Editing a nanobody against the Arabidopsis BTB/POZ protein At4g08455

Target sequence: MRCISCREEYLPRNAGTCKECYVEAGETEEELKREIDDLKAKVAFLRLSSSLDHGTSSTSRSFTDVVLIASEDNAGSPPIPAHKSVLVSRSPVFKAMLENEMEESLSGTIKISDVSYDALRTFVYYLYTAEACLDEQMACDLLVMSEKYQVKHLKSYCERFLVTKLSPDNSLMTYAFAHQHNAKHVLDAALSQIVENMDKLTKREEYMELVEKDPRLIVEIYEAYLSKQVNTAAGGTSTSKTS

Starting nanobody (VHH, 125 residues): EVQLVESGGGLVQPGGSLRLSCAASGFTFSKYAMYWVRQAPGKGLEWVSEISWSGSYTKYPDSVKGRFTISRDNAKNTLYLQMNSLRPEDTAVYYCAAGSYKVRGWPTSEYFDYRGQGTLVTVSS

Here is the predicted structure of the unmutated complex.
């Protein structure tokens, strides 16, 4: 077996690296650890957590100038105070809304429908910190919000999370979701899962339901399957892509 | 006639458990995503759980995650909700519902094709 780094030959099926490449990899690892620690220190310095905490006081000493409201809660969810400068810097949609003297700019209130208080709070927290505590539901909710408010960094973050949760069992539904919300990374990963398990998934009830409800998605799945079969059999020459 | 009939509600002490059932008839149960939603007195509908038509995908809001488990038996046309570690705030009328195969977003009554009459769950000492 050859060393995976330098391609020098040694015993097959033992470790994939020779002694010299192993030492060099160790030195590279230590350099990367130091770089990570330095970046963490820079992030800690730059983080706006104290602004988001609003000093734990009930007053406006944090100089917030806008509130966001999840407007469909009958119980009256708490307003989420924020800074226009943060919203504008993270979202072109908030920039257009708040800089062009729209109703929200004048009133200082942004009402957001069809979102839970927890999702809105997590979304705002992400705009300040680039962090969110995700589960599958929160990642879907934040992906939808990130598309609506054009927060590309958050959309990518949610997509990476959903890809890590992808399995054959959820691939069809995840594909349909990603298609509807233009989530290309999730779409591609789900499509690969579907194609790899085509013989099992075409027997499931959810596949037949997709055939009935949106046959256009099924056409795309079969086109991907056929392209894989052609590439596997012909050694990489594929037919021309449709669309 | 499409029917969704919930059962298994009742009075339970905090920390207790209940299992709700929903018997479905009049439509092809295995072709529908199924939902549990609840309505506390004087409140709007709150989504509680979702399960895909095959049962392979489930969703829960944070308020019930880890305590509630949705399941289905397509051979018996029956939907289930196992509720553990019940709290007083779980007191509500629980409805089973059938809707679109779309799995994104929060289902509301406007998105359900069919909804049952509900079963009351009361959590109190």
């Amino acid at each position: 077996m050859r060393c995976i780094s330098c391609r020098e030959e040694y015993l097959p099926r033992n470790a994939g690296t020779c002694k010299e490449c192993y030492v060099e990899a160790g030195e590279t690892e230590e350099e990367l650890k130091r770089e990570i620690d330095d970046l963490k220190a820079k992030v800690a310095f730059l983080r706006l957590s104290s602004s988001l905490d609003h000093g734990t006081s009930s007053t406006s000493r944090s100089f917030t100038d806008v509130v966001l409201i999840a407007s469909e809660d009958n119980a009256g969810s708490p307003p989420i105070p924020a800074h226009k400068s943060v919203l504008v810097s993270r979202s072109p949609v908030f920039k257009a809304m708040l800089e062009n003297e729209m109703e929200e700019s004048l009133s200082g209130t942004i009402k957001i429908s069809d979102v839970s208080y927890d999702a809105l709070r997590t979304f705002v927290y992400y705009l300040y910190t680039a962090e969110a505590c995700l589960d599958e539901q929160m990642a879907c909710d934040l992906l939808v919000m990130s598309e609506k408010y054009q927060v590309k960094h958050l959309k990518s973050y949610c997509e990476r999370f959903l890809v890590t949760k992808l399995s054959p069992d959820n691939s069809l539904m995840t594909y349909a979701f990603a298609h509807q919300h233009n989530a290309k990374h999730v779409l591609d990963a789900a499509l690969s899962q579907i194609v790899e398990n085509m013989d099992k998934l075409t027997k499931r009830e959810e596949y037949m339901e997709l055939v009935e409800k949106d046959p256009r998605l099924i056409v795309e799945i079969y086109e991907a399957y056929l392209s894989k079969q052609v590439n596997t059999a012909a050694g990489g020459t594929s037919t021309s892509k449709t669309s | 006639e499409v029917q969704l009939v919930e059962s298994g509600g009742g009075l339970v002490q905090p920390g207790g458990s209940l299992r709700l059932s929903c018997a479905a008839s009049g439509f092809t149960f295995s072709k529908y995503a199924m939902y549990w939603v609840r309505q506390a007195p004087g409140k709007g509908l709150e989504w509680v759980s979702e399960i895909s038509w095959s049962g392979s995908y489930t969703k829960y809001p944070d308020s019930v995650k880890g305590r509630f488990t949705i399941s289905r038996d397509n051979a018996k046309n029956t939907l289930y909700l196992q509720m553990n570690s019940l709290r007083p705030e779980d007191t509500a009328v629980y409805y089973c519902a059938a809707g679109s195969y779309k799995v994104r977003g929060w289902p509301t009554s406007e998105y359900f094709d069919y909804r049952g009459q509900g079963t009351l769950v009361t959590v109190s000492s």

The site on At4g08455, a BTB/POZ domain-containing protein from Arabidopsis thaliana, is mostly helical. It mixes nonpolar target residues (C140, L162, M173, F177) with polar and charged ones (D141, Q180, K213, D214). Numbering is sequential along each chain and follows no antibody scheme. All structures and outcomes here are computed, with nothing measured in a lab. Each mutant is built on and compared with the best design so far, the incumbent. Initially that is the starting nanobody, which the model cannot place reliably on the target.

The predicted outcome of W53Q+R104F for engagement of the target is a large improvement. The binder now has a defined position, with Q53 in CDR2 against target D214 and F104 in CDR3 against target E136, C140, L162 and N170. A phenyl ring plausibly suits the cysteine and leucine better than a charged arginine, though the two edits cannot be credited separately. Both are carried forward.

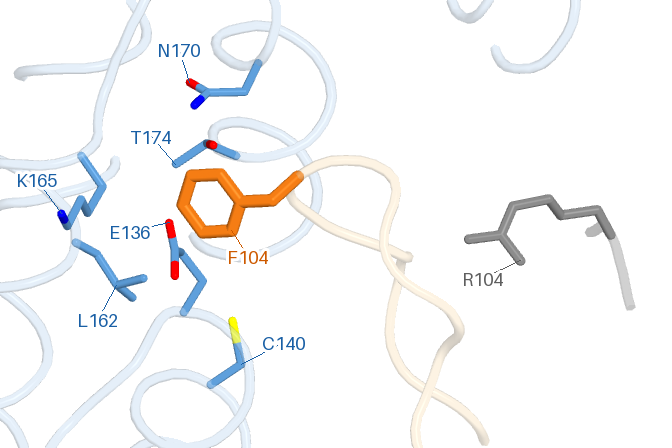
R104F with target E136, C140, L162 and N170, the old binder overlaid on the new pose (old side chain gray, new orange, target residues blue). The close-ups each come from a single predicted structure, whose polar contacts are dashed; a bond that most other predictions lack is treated as absent in the text.

For T28Y+Q53S+F104R, the computed verdict is strongly destabilizing for binding. Binder T28 has no consistent contact to lose, but the other edits remove the glutamine beside target D214 and the ring beside target C140 and L162. The binder's placement becomes uncertain, probably through one or both of those losses. The incumbent stays.

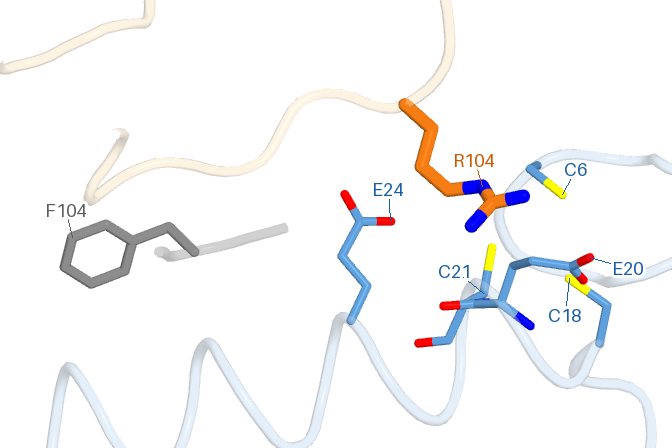
F104R with target C6, C18, E20, C21 and E24, the old binder overlaid on the new pose.

With Q53S+S54E+F104R, the modelled interaction suffers badly. Binder S54 only grazes target E212, K213 and P215, and with no reliable structure for the mutant, what glutamate does there is unknown. The repeated edits at 53 and 104 are the simplest explanation. Nothing is kept.

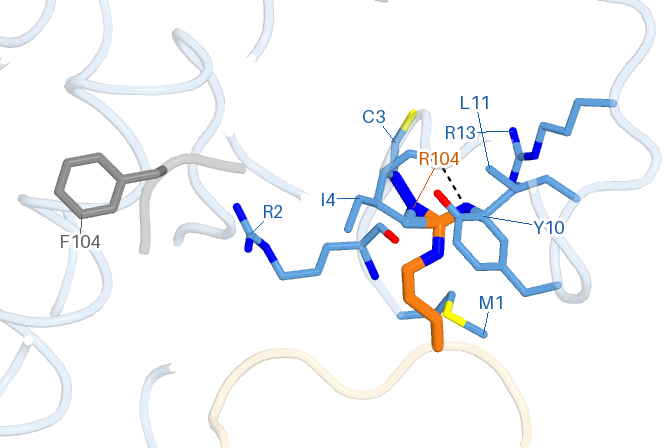
F104R with target residues including I4, Y10, L11 and R13, the old binder overlaid on the new pose.

Q53S+G99K+F104R makes the binder's predicted hold much looser. In the incumbent, the backbone of G99 hydrogen bonds to target Q180, and a lysine could crowd that approach. However, Q53S+F104R is present again, so the loss of a defined complex says little about G99K. The incumbent is unchanged.

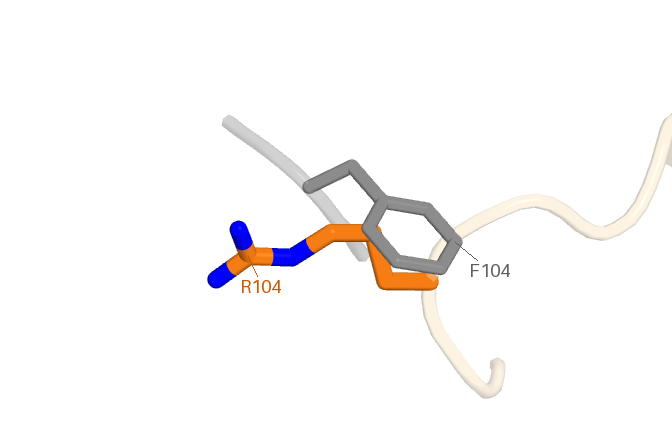
F104R, the old binder overlaid on the new pose, with no target residue near enough to draw.

Y32N+Y101M is expected to weaken binding greatly. Binder Y32 in CDR1 rests on target Q180 and H181. Binder Y101 lies against target M173, A176, F177, L210 and L217, and hydrogen bonds to target D214 and, through its backbone, Q180. Tyrosine seems well matched to this nonpolar patch with a polar edge. With both rings gone the model finds no dependable placement, and the mutant is dropped.

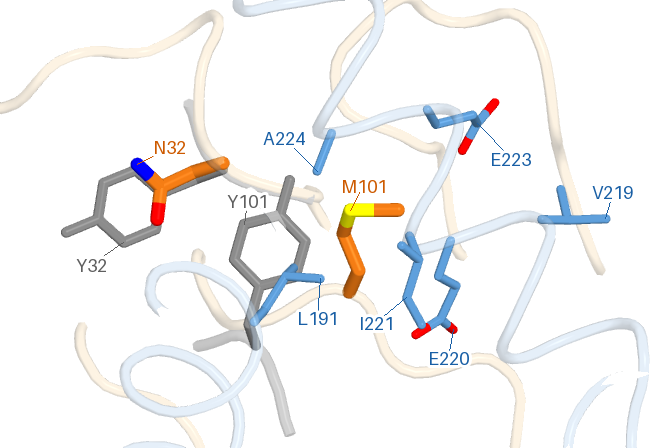
Y32N+Y101M with target residues including L191, V219 and I221, the old binder overlaid on the new pose.

The outcome of S54D+K102R is a loss in predicted engagement. Binder residue 54 goes from brushing target E212, K213 and P215 to brushing P215 and R216, while R102, like the lysine before it, only skims target M173. Binder Q53 gains a hydrogen bond to target D214, but S56 loses one to the target E212 backbone, and S100 and Y101 lose packing on target F177 and M173, respectively. An aspartate may sit poorly near those acidic residues, though such light contacts hardly settle it. Neither edit is kept.

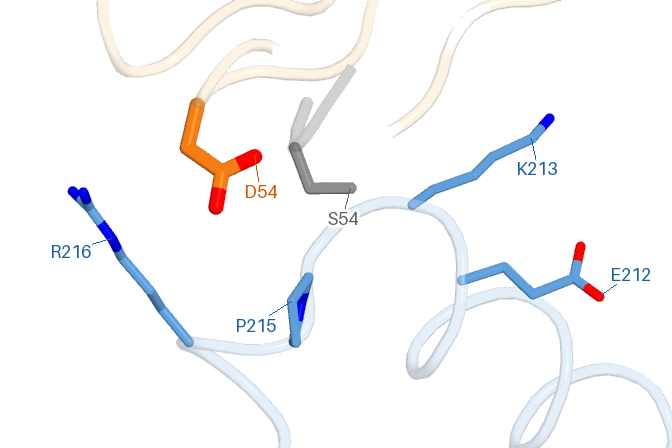
S54D with target E212, K213, P215 and R216.

For K102R+V103P+P107G, the computed verdict is slightly stabilizing. Where binder K102 only skims target M173, R102 now lies on C140 and F177 and forms a salt bridge with D141. Binder P103 keeps the valine's contacts with target C140, T174 and F177 and adds M173, while position 107 has no lasting contact either way. Arginine makes no such bridge in the previous mutant, so moving the proline may reshape CDR3 to allow it. Binder S100 loses contacts with target F177 and H181, perhaps limiting the gain. All three edits join the incumbent.

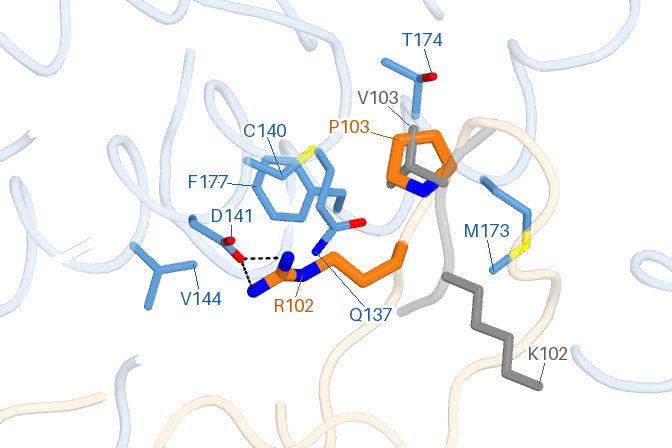
K102R and V103P with target residues including C140, D141, M173, T174 and F177.

With S54D+G105P+W106S, the modelled interaction probably suffers. None of the original residues touches the target consistently, and among the new ones only S106 grazes it, at Q137. Elsewhere binder S100 gains hydrogen bonds to target Q180 and H181, while binder Y32, S52 and Y114 lose contacts with target H181, K213 and K148, respectively. These exchanges give no clear cause. The incumbent stays.

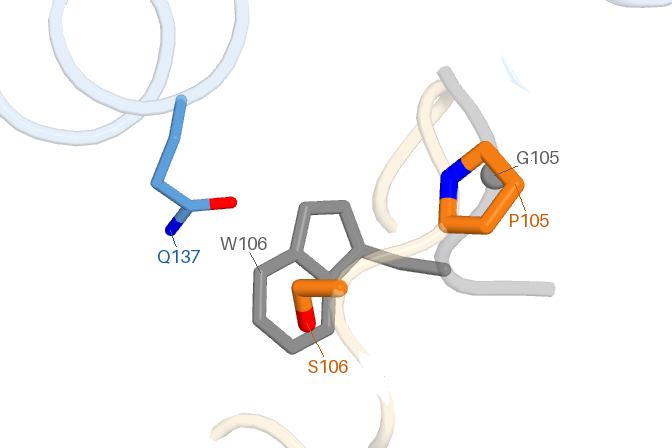
G105P and W106S with target Q137, the old binder overlaid on the new pose.

F27Y+S54D+S109K leaves the predicted hold about the same, neither tighter nor looser. Binder positions 27 and 109 make no persistent contact before or after, and D54 just reaches target P215. That fits edits lying outside the core of the interface. None is carried forward.

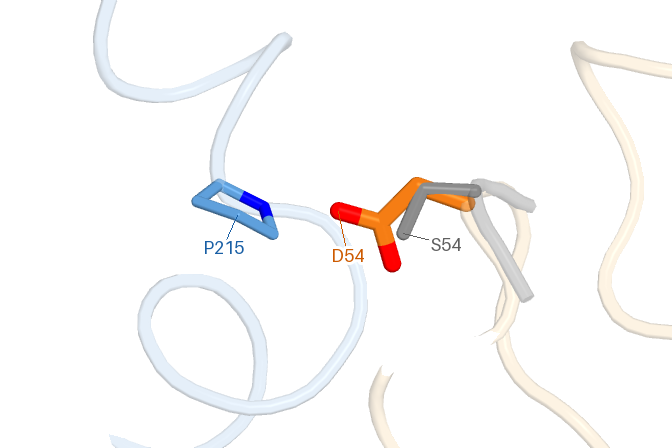
S54D with target P215.

Q53S+G105P+W106E is expected to weaken binding sharply. Binder Q53 packs against and hydrogen bonds to target D214, which serine may be too short to reach. Binder G105 and W106 have no regular target partner, but exchanging flexible glycine for proline right after F104 could distort the loop. The mutant cannot be placed with confidence, so both explanations remain open, and it is discarded.

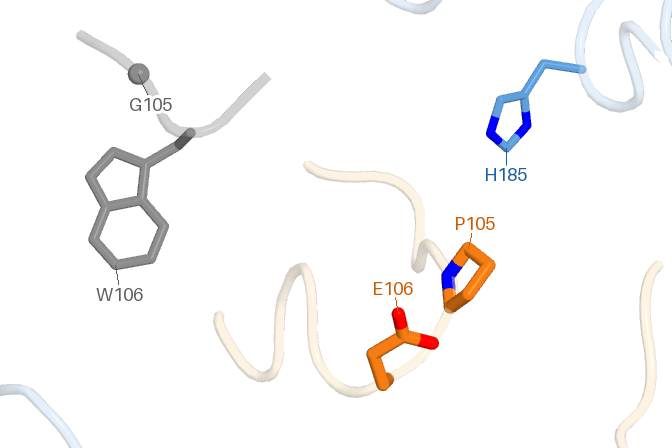
G105P and W106E with target H185, the old binder overlaid on the new pose.

The predicted outcome of G26R is essentially no change. Neither glycine nor arginine at this CDR1 position holds on to the target. Binder S100 gains hydrogen bonds to target Q180 and H181 while binder K31 loses contacts with target H179 and N182, among shifts that may cancel out. The incumbent stays.

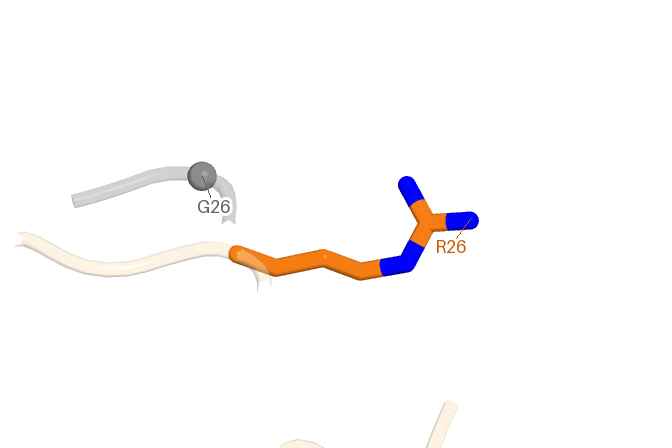
G26R, with no target residue near enough to draw.

For G26R+S109K, the computed verdict is stabilizing. Neither position makes a sustained contact before or after. Binder Y111 gains a hydrogen bond to target Q137, while binder V2 and Y32 give up some contacts, so the interface does not readily explain the gain. Since G26R alone is neutral, S109K or the combination seems responsible, although S109K brings no gain alongside F27Y+S54D. Added net positive charge is one possible reason. Both edits are carried forward.

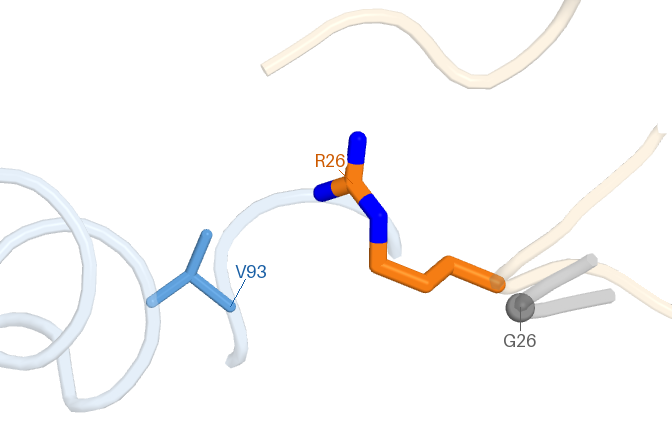
G26R with target V93.

With Y101M alone, the modelled interaction suffers. Methionine keeps the packing on target M173, A176 and Q180 and the backbone hydrogen bond to Q180. It loses target F177, L210, L217 and D214, including the hydrogen bond to that aspartate, and binder Q53 loses its bond to D214 too. This suggests that tyrosine's ring and hydroxyl are both useful. The loss is milder than with Y32N+Y101M, hinting that Y32 also matters, although the backgrounds differ. The incumbent keeps Y101.

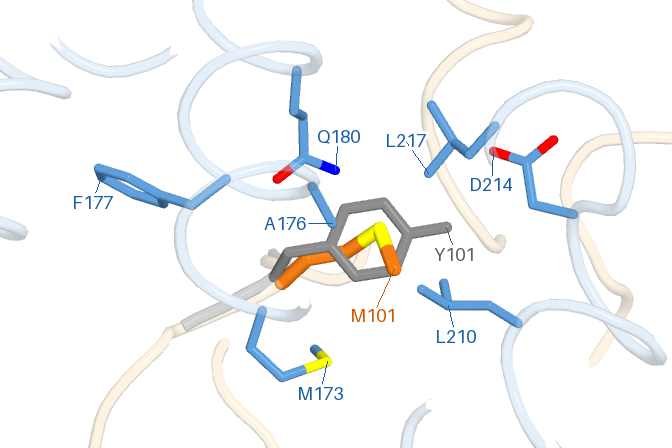
Y101M with target M173, A176, F177, Q180, L210, D214 and L217.

Y32T+F104Y makes the predicted hold far looser. Threonine removes the ring resting on target Q180, and tyrosine adds a hydroxyl to the ring lying among target E136, C140, L162 and K165. Burying that hydroxyl could be costly, but the complex is no longer well defined and either edit could be responsible. Neither is kept.

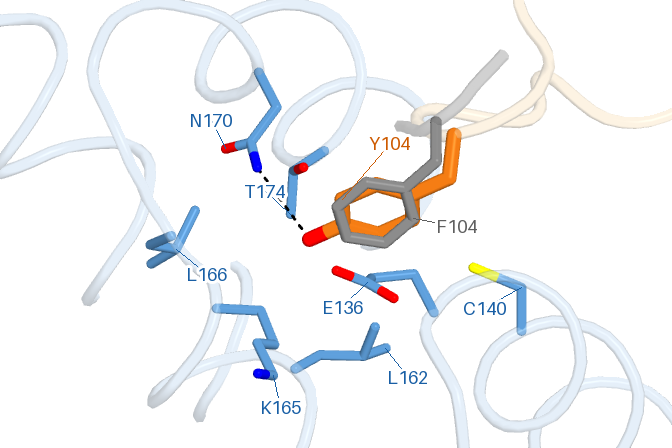
F104Y with target residues including E136, C140, L162, K165 and L166.

The best design overall carries G26R+W53Q+K102R+V103P+R104F+P107G+S109K. It is predicted to bind far better than the start, with a confidently modelled interface.

Final sequence: EVQLVESGGGLVQPGGSLRLSCAASRFTFSKYAMYWVRQAPGKGLEWVSEISQSGSYTKYPDSVKGRFTISRDNAKNTLYLQMNSLRPEDTAVYYCAAGSYRPFGWGTKEYFDYRGQGTLVTVSS

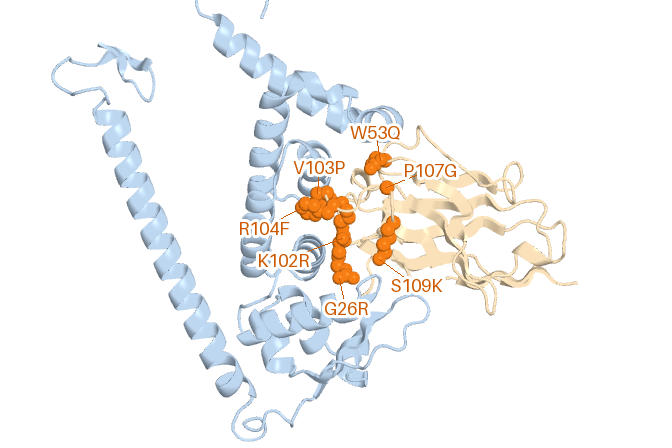
The whole final complex, target pale blue and binder pale orange, with side chains that differ from the start as orange spheres.

The predictions favor a binder whose CDR3 covers the target's nonpolar helical surface and pairs with the polar residues around it. The best-isolated preference is tyrosine at binder 101, spanning target M173, F177, L210 and L217 and bonding to D214. Phenylalanine at 104, against target C140 and L162, and glutamine at 53, against target D214, are favored as a pair. Arginine at 102, bridging to target D141, and proline at 103 add a little in combination with glycine at 107.

Around that core, the model has binder K31, Y32 and G99 gathered on target Q180, with a ring apparently preferred at 32. Binder E50 forms a salt bridge with target K213, and binder R115 with target D73 and D114, though neither position is tested by an edit. Basic residues at binder 26 and 109 are favored together despite lacking steady contacts.

The predictions argue against methionine at binder 101 and against combinations that shorten Q53, put arginine or tyrosine at 104, or remove the ring at 32. Acidic residues at 54, and proline at 105 with W106 replaced, never appear in an improved mutant, though that evidence also comes only from combined edits.